Designing a minibinder against a Mesorhizobium DUF4145 protein

The target is a DUF4145 domain-containing protein from Mesorhizobium.

Target sequence: MAVCGRVTHAHHEQYEEDLGEMVSYNSTYYSPTQMYPAPPVFPLSPKLSKECAAHLRKAFELLWVDPASCANRIRIFLERLLDQFEVPYMGVNNKGRDYDMTLAQRIEYLEDKKPGHKDAFNAMRNVGNFGSHQGKAKFETLINCFEILQEMLKDLVDGRKSRLEKMTAALLVKNGNF

Starting binder sequence: MEQARMDRREFRNLKNGAEYYHEQGLNEDPNTVKVVMIDEDGNPSAYRARIVEDDEGYFLDLEEIEFEELFQ

Co-folded model of the target and the binder:
Amino acid sequence: MAVCGRVTHAHHEQYEEDLGEMVSYNSTYYSPTQMYPAPPVFPLSPKLSKECAAHLRKAFELLWVDPASCANRIRIFLERLLDQFEVPYMGVNNKGRDYDMTLAQRIEYLEDKKPGHKDAFNAMRNVGNFGSHQGKAKFETLINCFEILQEMLKDLVDGRKSRLEKMTAALLVKNGNF
Amino acid sequence: MEQARMDRREFRNLKNGAEYYHEQGLNEDPNTVKVVMIDEDGNPSAYRARIVEDDEGYFLDLEEIEFEELFQ
Repeated sequence: MAVCGRVTHAHHEQYEEDLGEMVSYNSTYYSPTQMYPAPPVFPLSPKLSKECAAHLRKAFELLWVDPASCANRIRIFLERLLDQFEVPYMGVNNKGRDYDMTLAQRIEYLEDKKPGHKDAFNAMRNVGNFGSHQGKAKFETLINCFEILQEMLKDLVDGRKSRLEKMTAALLVKNGNF
Repeated sequence: MEQARMDRREFRNLKNGAEYYHEQGLNEDPNTVKVVMIDEDGNPSAYRARIVEDDEGYFLDLEEIEFEELFQ
């Protein structure tokens, strides 16, 4: 319901050829640092599981107050998204023994089943890992992550890619007969 | 009437947030939002801000309010 931010002032001086003299003016700038309550960066798909939605909402809240924690929450969201797609936690090695799959391995598993998203997953994982290790993340980087995430979710969760593939296949069968 | 300029990206984010607040019933007008402005000395002031985009750019038209009005 309210926005908090910082005000800065800029003083400008400009030589005015028509006047033959320096002229000056001031400008006031506002830079938001927090919105309360925190709005979603993008609308949540109703097809997200309750756990996915909860983590994504928390990431939206953290964006304003703790960017490093926001980055880590995005990584947690990615793990819950893999759970929604039933990606296993455990693999079996060549010796028949169970092993715990890393996040990277789970991402590869999903990519084999639903290709086209590995680079987006890995980019956001890397931002989350950097934020956790360095204790910092830039607001602009996180906004870019959310933009990438929104597009990925349109394809992966909302079925945009599958729908377009079905339309394309139908057009190919019709061989131009519309 | 006081004015504050905004960077285009920050303005868009603010405007999207104001539209969200309106959709949630948290304000009456999708182009108006209450703001707290922190000056260079750390002193806060409260305003009702009208969100304006025109040929001259992205800015807020400000009407100073009491802090108690932030919660109305």

Every structure here is computed, and every effect on binding is inferred from those predicted complexes rather than measured.

1. Q: What happens when a loop in the binder takes the swap L26I? A: The mutant is predicted to be harmless. Neither it nor the starting design settles into a reliable position on the target, so there are no trustworthy contacts to compare. Isoleucine keeps leucine's size and greasiness while branching closer to the backbone. The starting design remains the running best.

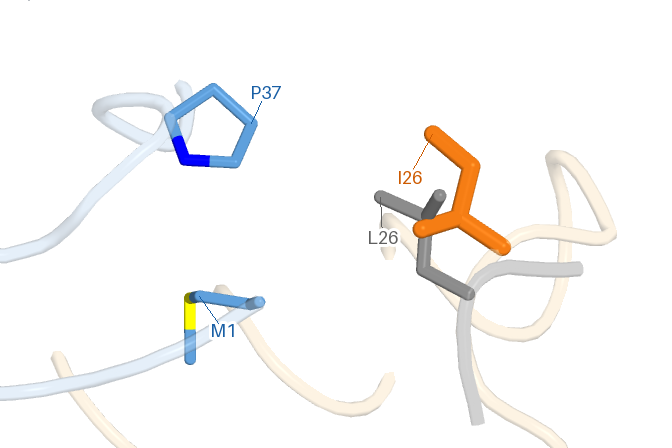
Binder swap L26I near target M1 and P37, with the old side chain in gray, the new one in orange and target residues in blue. In every panel, a dashed line is a polar contact in that particular model; the text goes by what most predictions agree on, which may be fewer bonds.

2. Q: How does R5Q, in the binder's first strand, fare? A: Predicted binding is about the same. Glutamine gives up arginine's positive charge but can still form hydrogen bonds. The binder's placement is uncertain with either residue, and the swap is not kept.

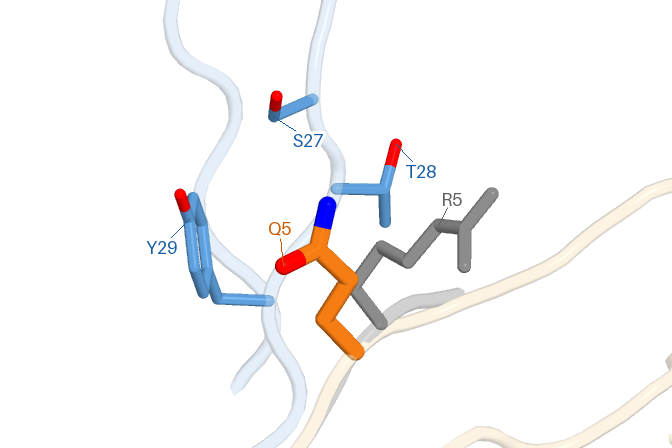
Binder swap R5Q, shown with target S27, T28 and Y29.

3. Q: What about D39S, in the binder's second strand? A: This too is predicted to be harmless. A small, neutral serine replaces a negatively charged aspartate, yet the model still cannot dock the binder with confidence. The running best is unchanged.

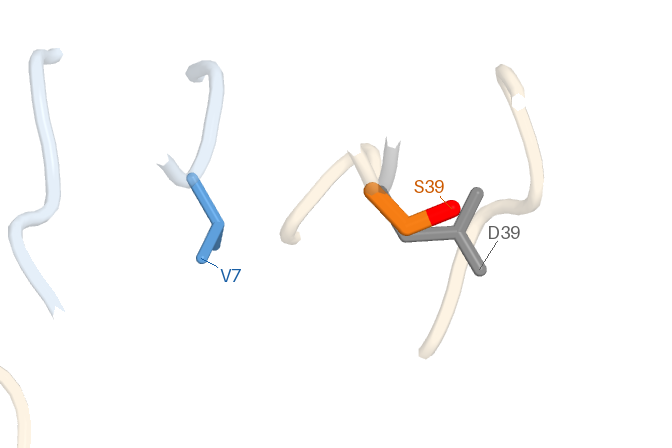
Binder swap D39S beside target V7.

4. Q: What does G17S do in the binder's first helix? A: It makes no real difference to predicted binding. Serine adds a small polar side chain and restricts the backbone more than glycine does, but no dependable interface emerges. The swap is left behind.

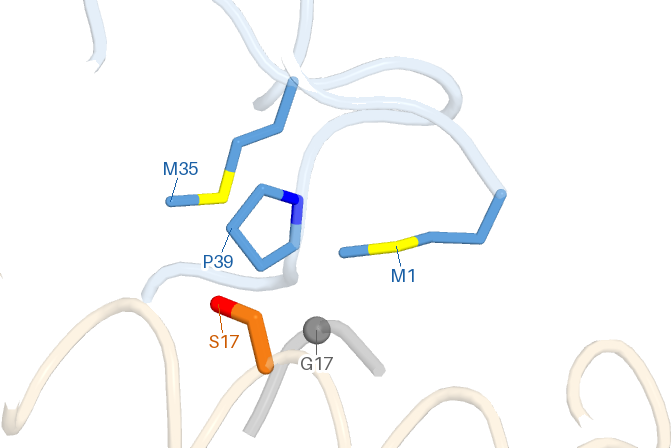
Binder swap G17S, with target M1, M35 and P39 around it.

5. Q: Suppose the binder's first strand carries M6E? A: The prediction is that this is harmless. Trading oily methionine for charged glutamate is a big chemical change, but with both complexes uncertain, the tie says little about what this position needs. M6 stays.

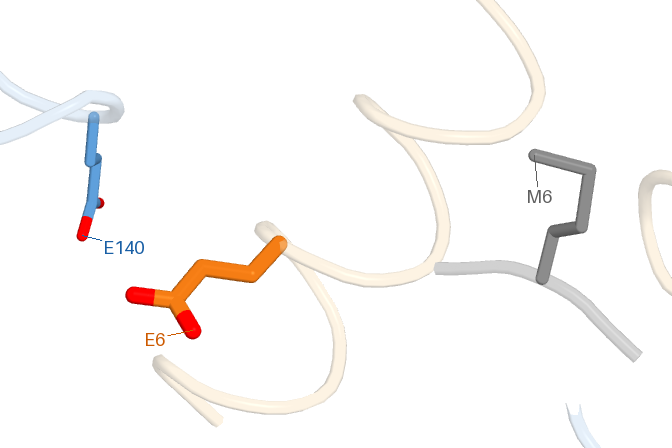
Binder swap M6E near target E140, with the old binder laid onto the new pose.

6. Q: How does the binder respond to R5K? A: The swap is predicted neither to improve nor to impair binding. Lysine keeps the positive charge that glutamine removed, and the binder is no more firmly placed for it. The starting design is still the running best.

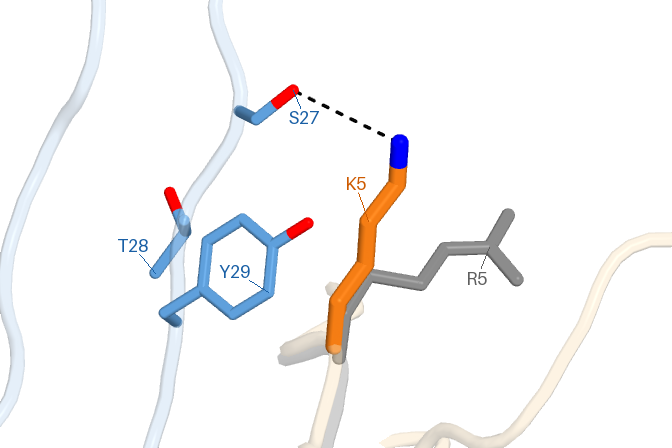
Binder swap R5K alongside target S27, T28 and Y29.

7. Q: What follows from L14W, in the binder's first helix? A: It is predicted to impair binding. Tryptophan is much bulkier than leucine and may be hard to accommodate here. That is only a guess, since neither design docks reliably and no contacts can explain the decline. L14 is retained.

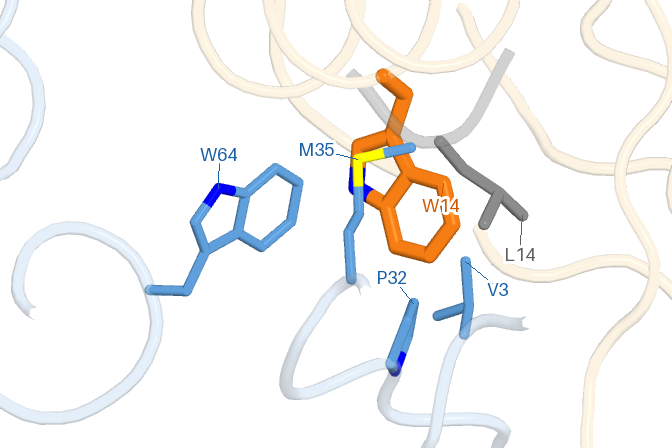
Binder swap L14W among target V3, P32, M35 and W64.

8. Q: And R5F, which puts an aromatic ring on the binder's first strand? A: This mutant is predicted to be harmless, and it is not adopted. Neutral polar, positive and aromatic replacements have now all left the binder without a settled position. This suggests that the side chain at position 5 is not what holds the starting design back.

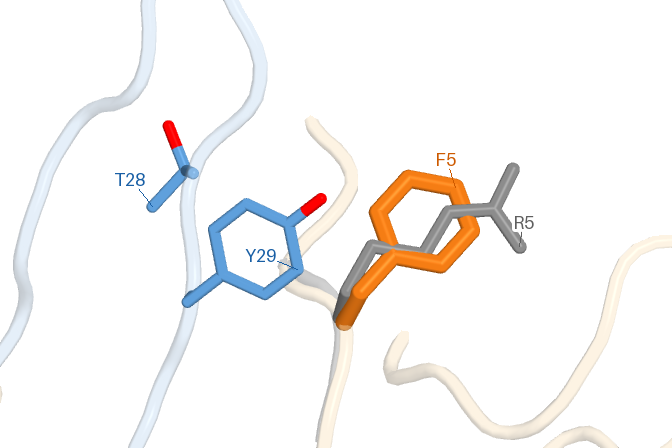
Binder swap R5F next to target T28 and Y29.

9. Q: What is the effect of Y20W, in the binder's first helix? A: It is predicted to improve binding. With tyrosine there was no credible docked arrangement, but now there is one, and binder W20 rests against target P37, P39 and P40 in a proline-rich loop. Proline rings stack well on aromatic faces, so tryptophan's broader surface probably gives the helix a foothold that tyrosine could not. This mutant becomes the running best, and Y20W is carried forward.

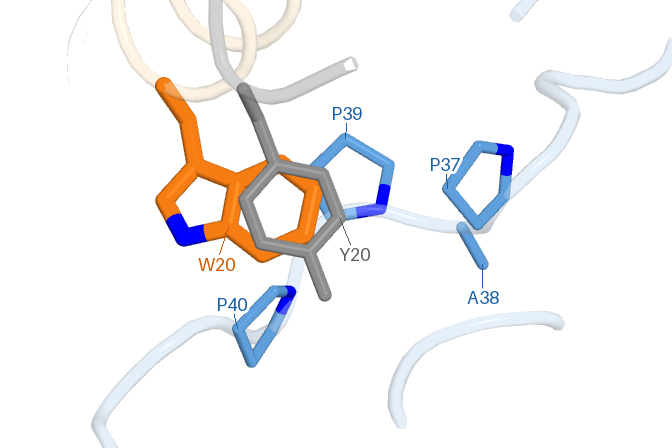
Binder swap Y20W with target P37, A38, P39 and P40.

10. Q: With W20 in place, what does D54T do in the binder's third strand? A: It is predicted to be harmless. Neither aspartate nor threonine makes lasting contact with the target, which probably explains why the charge can go. Elsewhere, binder W20 loses touch with target P37 at no evident cost. The running best keeps D54.

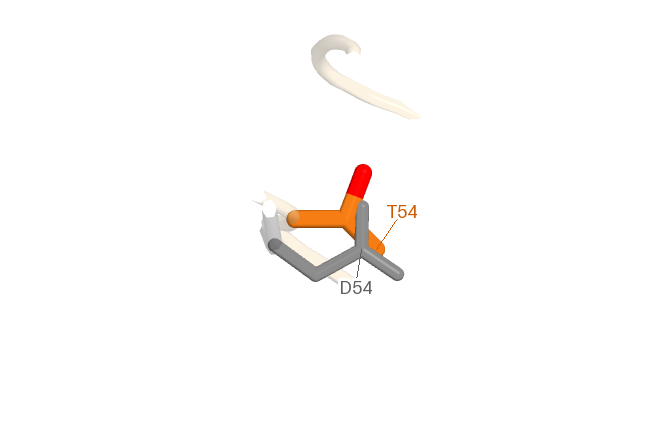
Binder swap D54T, with the old binder laid onto the new pose and no target residue near enough to draw.

11. Q: What comes of shortening an acidic side chain in the binder's first helix with E10D? A: Predicted binding holds roughly level. Binder E10 hydrogen-bonds to target S31 and lies against both S31 and P32, whereas the shorter aspartate reaches only P32. Binder W20 also slips off target P37, and binder E40 loses its hydrogen bond to the backbone of target H9. These contacts appear individually dispensable, so not every hydrogen bond in a model is a crucial one. The swap is not kept.

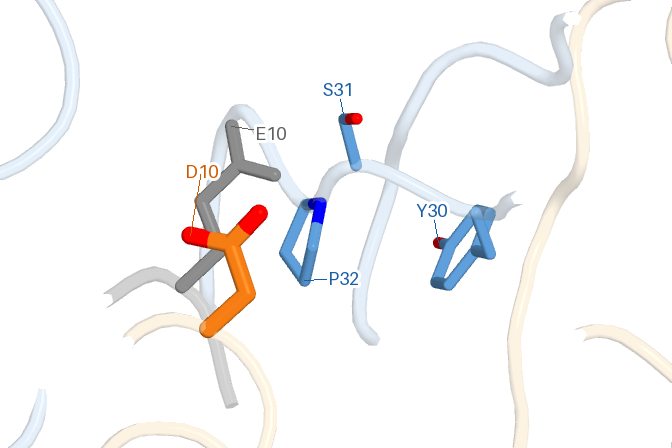
Binder swap E10D near target Y30, S31 and P32.

12. Q: How does F71G, in the binder's second helix, turn out? A: Harmless, according to the prediction. An entire aromatic side chain disappears, but binder F71 has no persistent hold on the target, and glycine has none either. This end of the binder seems to contribute little to the interface. The running best stands.

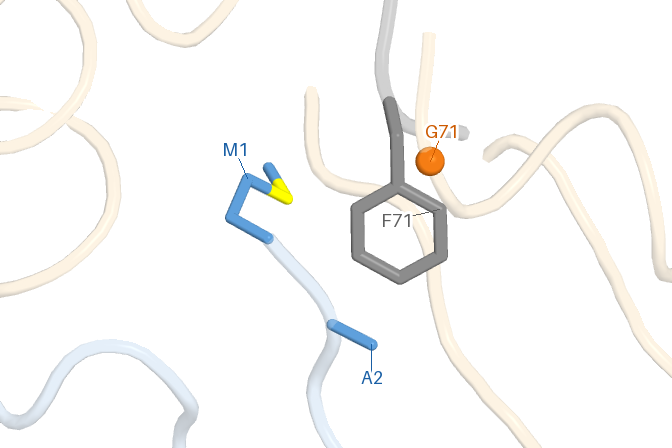
Binder swap F71G, shown with target M1 and A2.

13. Q: What of L70E, next door in the same binder helix? A: It also leaves predicted binding essentially unchanged. Binder L70 only grazes target M1 and A2, and glutamate makes no consistent contact at all. The hydrogen bond from binder E40 to the target H9 backbone drops out again. Leucine's touch was presumably too light to be missed, and the swap is set aside.

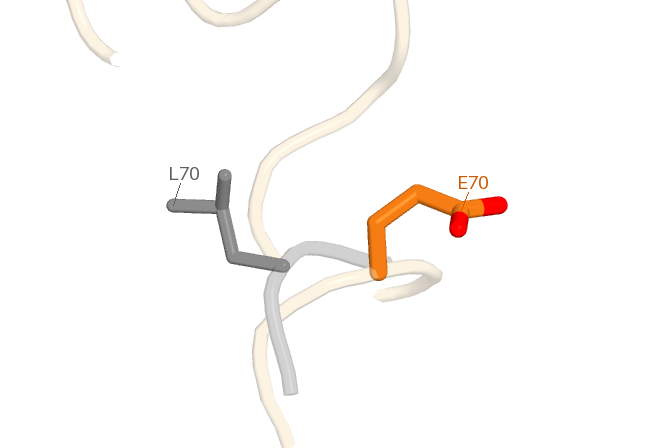
Binder swap L70E, with the old binder laid onto the new pose and no target residue within drawing range.

14. Q: What happens with Y21R, beside W20 in the binder's first helix? A: This swap is predicted to be severely harmful. In the running best, binder Y21 nestles among target M1, M35, Y36, P37 and P39 and hydrogen-bonds to the backbone of Y36 and P37. With arginine, the model can no longer place the binder reliably. Arginine can donate hydrogen bonds too, but a flexible, charged chain is probably a poor substitute for a flat ring in this largely nonpolar niche. Y21 stays.

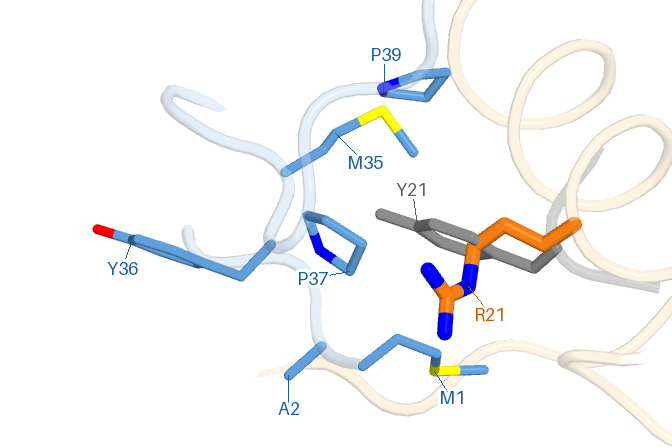
Binder swap Y21R, with the variant laid onto the earlier design's pose among target M1, A2, M35, Y36, P37 and P39.

15. Q: What happens with N13L, also in the binder's first helix? A: It is predicted to improve binding greatly. Binder N13 merely brushes target M35 and W64, whereas leucine settles against target V41, W64, F139 and I143. Those hydrophobic side chains offer an amide few hydrogen-bonding partners, so covering them with a similarly sized nonpolar residue is the likely source of the gain. Binder V35 also shifts its contact from target Y30 to V3. The running best now carries N13L + Y20W.

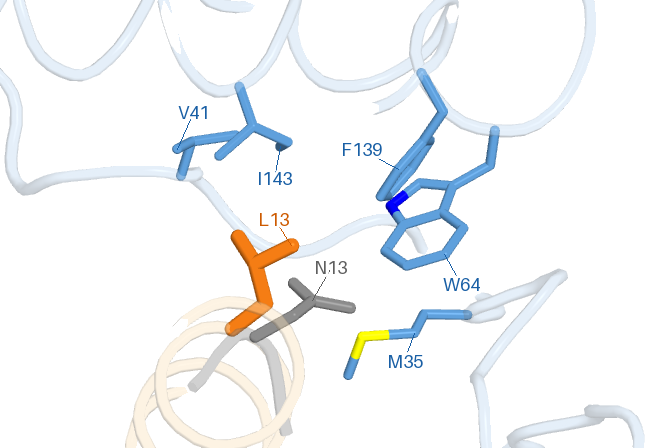
Binder swap N13L among target M35, V41, W64, F139 and I143.

16. Q: What does S45T do in the binder's third strand? A: It is predicted to be harmless. Threonine's branched side chain generally suits strands, but neither it nor serine engages the target steadily here, so the extra methyl group has no obvious partner. The running best is unchanged.

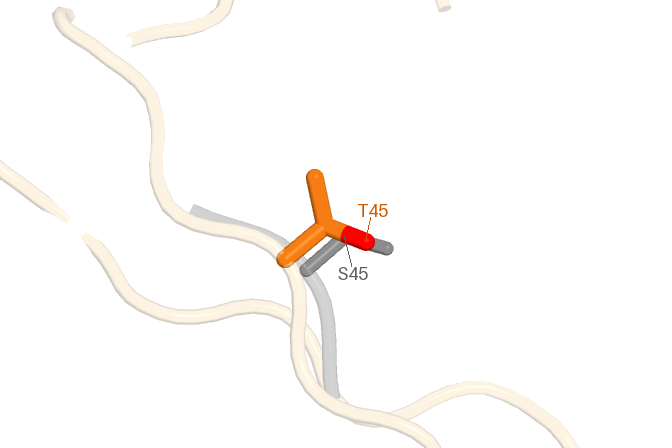
Binder swap S45T, with no target residue close enough to be drawn.

17. Q: How does Y21L fare in the binder's first helix? A: It is predicted to impair binding. Leucine preserves the contacts of binder Y21 with target M1 and P37, but loses target M35 and the hydrogen bond to the P37 backbone. Binder L26 also lets go of target M1 and P37, and binder V35 moves from target V3 back to Y30. A new salt bridge between binder R9 and target E140 does not make up the difference. Taken with Y21R, this suggests that the site favors tyrosine's combination of ring and hydroxyl, although neither mutant separates the two. Y21 is retained.

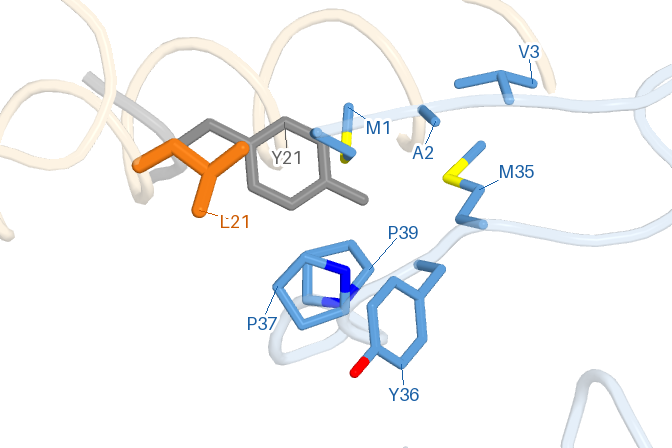
Binder swap Y21L with target M1, A2, V3, M35, Y36, P37 and P39.

18. Q: What is the result of A4V, in the binder's first strand? A: Predicted binding stays about where it was. Alanine just skims target T28 and Y30, while valine sits more fully against both, and binder E40 gains a contact with target H9. The contacts do not explain why the extra packing brings no benefit. The swap is not carried forward.

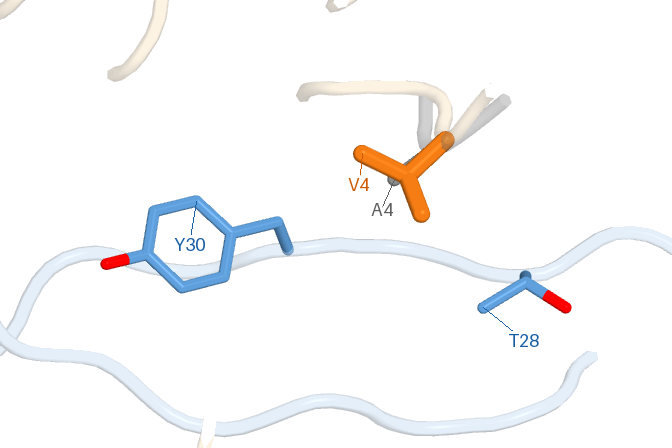
Binder swap A4V beside target T28 and Y30.

The best design overall is N13L + Y20W, which has a confidently modelled interface and is predicted to bind far better than the starting design.

Final binder sequence: MEQARMDRREFRLLKNGAEWYHEQGLNEDPNTVKVVMIDEDGNPSAYRARIVEDDEGYFLDLEEIEFEELFQ

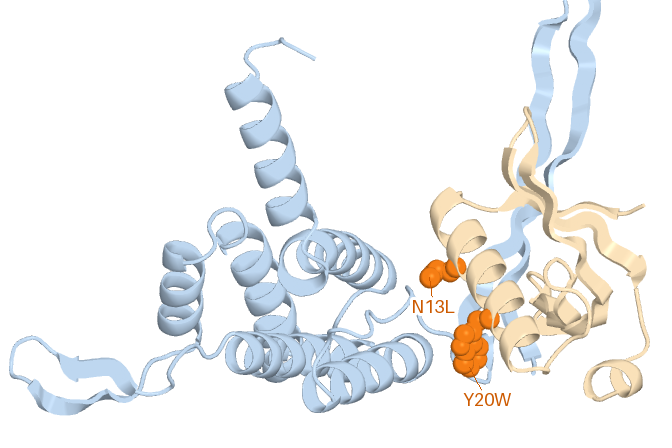
The whole final complex, with the target in pale blue, the binder in pale orange and the side chains that differ from the start as orange spheres.

What does this target want from a binder? Above all, the predictions favor a helix that presents well-matched hydrophobic and aromatic side chains. Binder position 13 suits a leucine against target V41, W64, F139 and I143. Position 20 suits a tryptophan against target P39 and P40. Position 21 suits a tyrosine that fits among target M1, M35 and P37 and hydrogen-bonds to the P37 backbone.

The modelled binder also pairs its strands with the target's through backbone hydrogen bonds: binder R5 with target T28 and Y30, binder V36 with target V3 and G5, and binder I38 with target G5 and V7. Nonpolar side chains surround this pairing, with binder M6, M37 and L60 on target Y30, binder L14 and V35 on target V3, and binder L26 and V33 on target M1. Polar support comes from binder R9, which forms a salt bridge with target E147 and a hydrogen bond with N144, and from binder E10 at target S31. Most of these supporting contacts were never tested in a reliably docked design, so their importance is less certain.

The predictions argue against arginine or leucine at binder position 21, against leaving a polar asparagine at 13 and, more tentatively, against tryptophan at 14. The swaps tried at binder positions 45, 54, 70 and 71, which have little or no target contact, bring no predicted gain, and neither does extra bulk at position 4.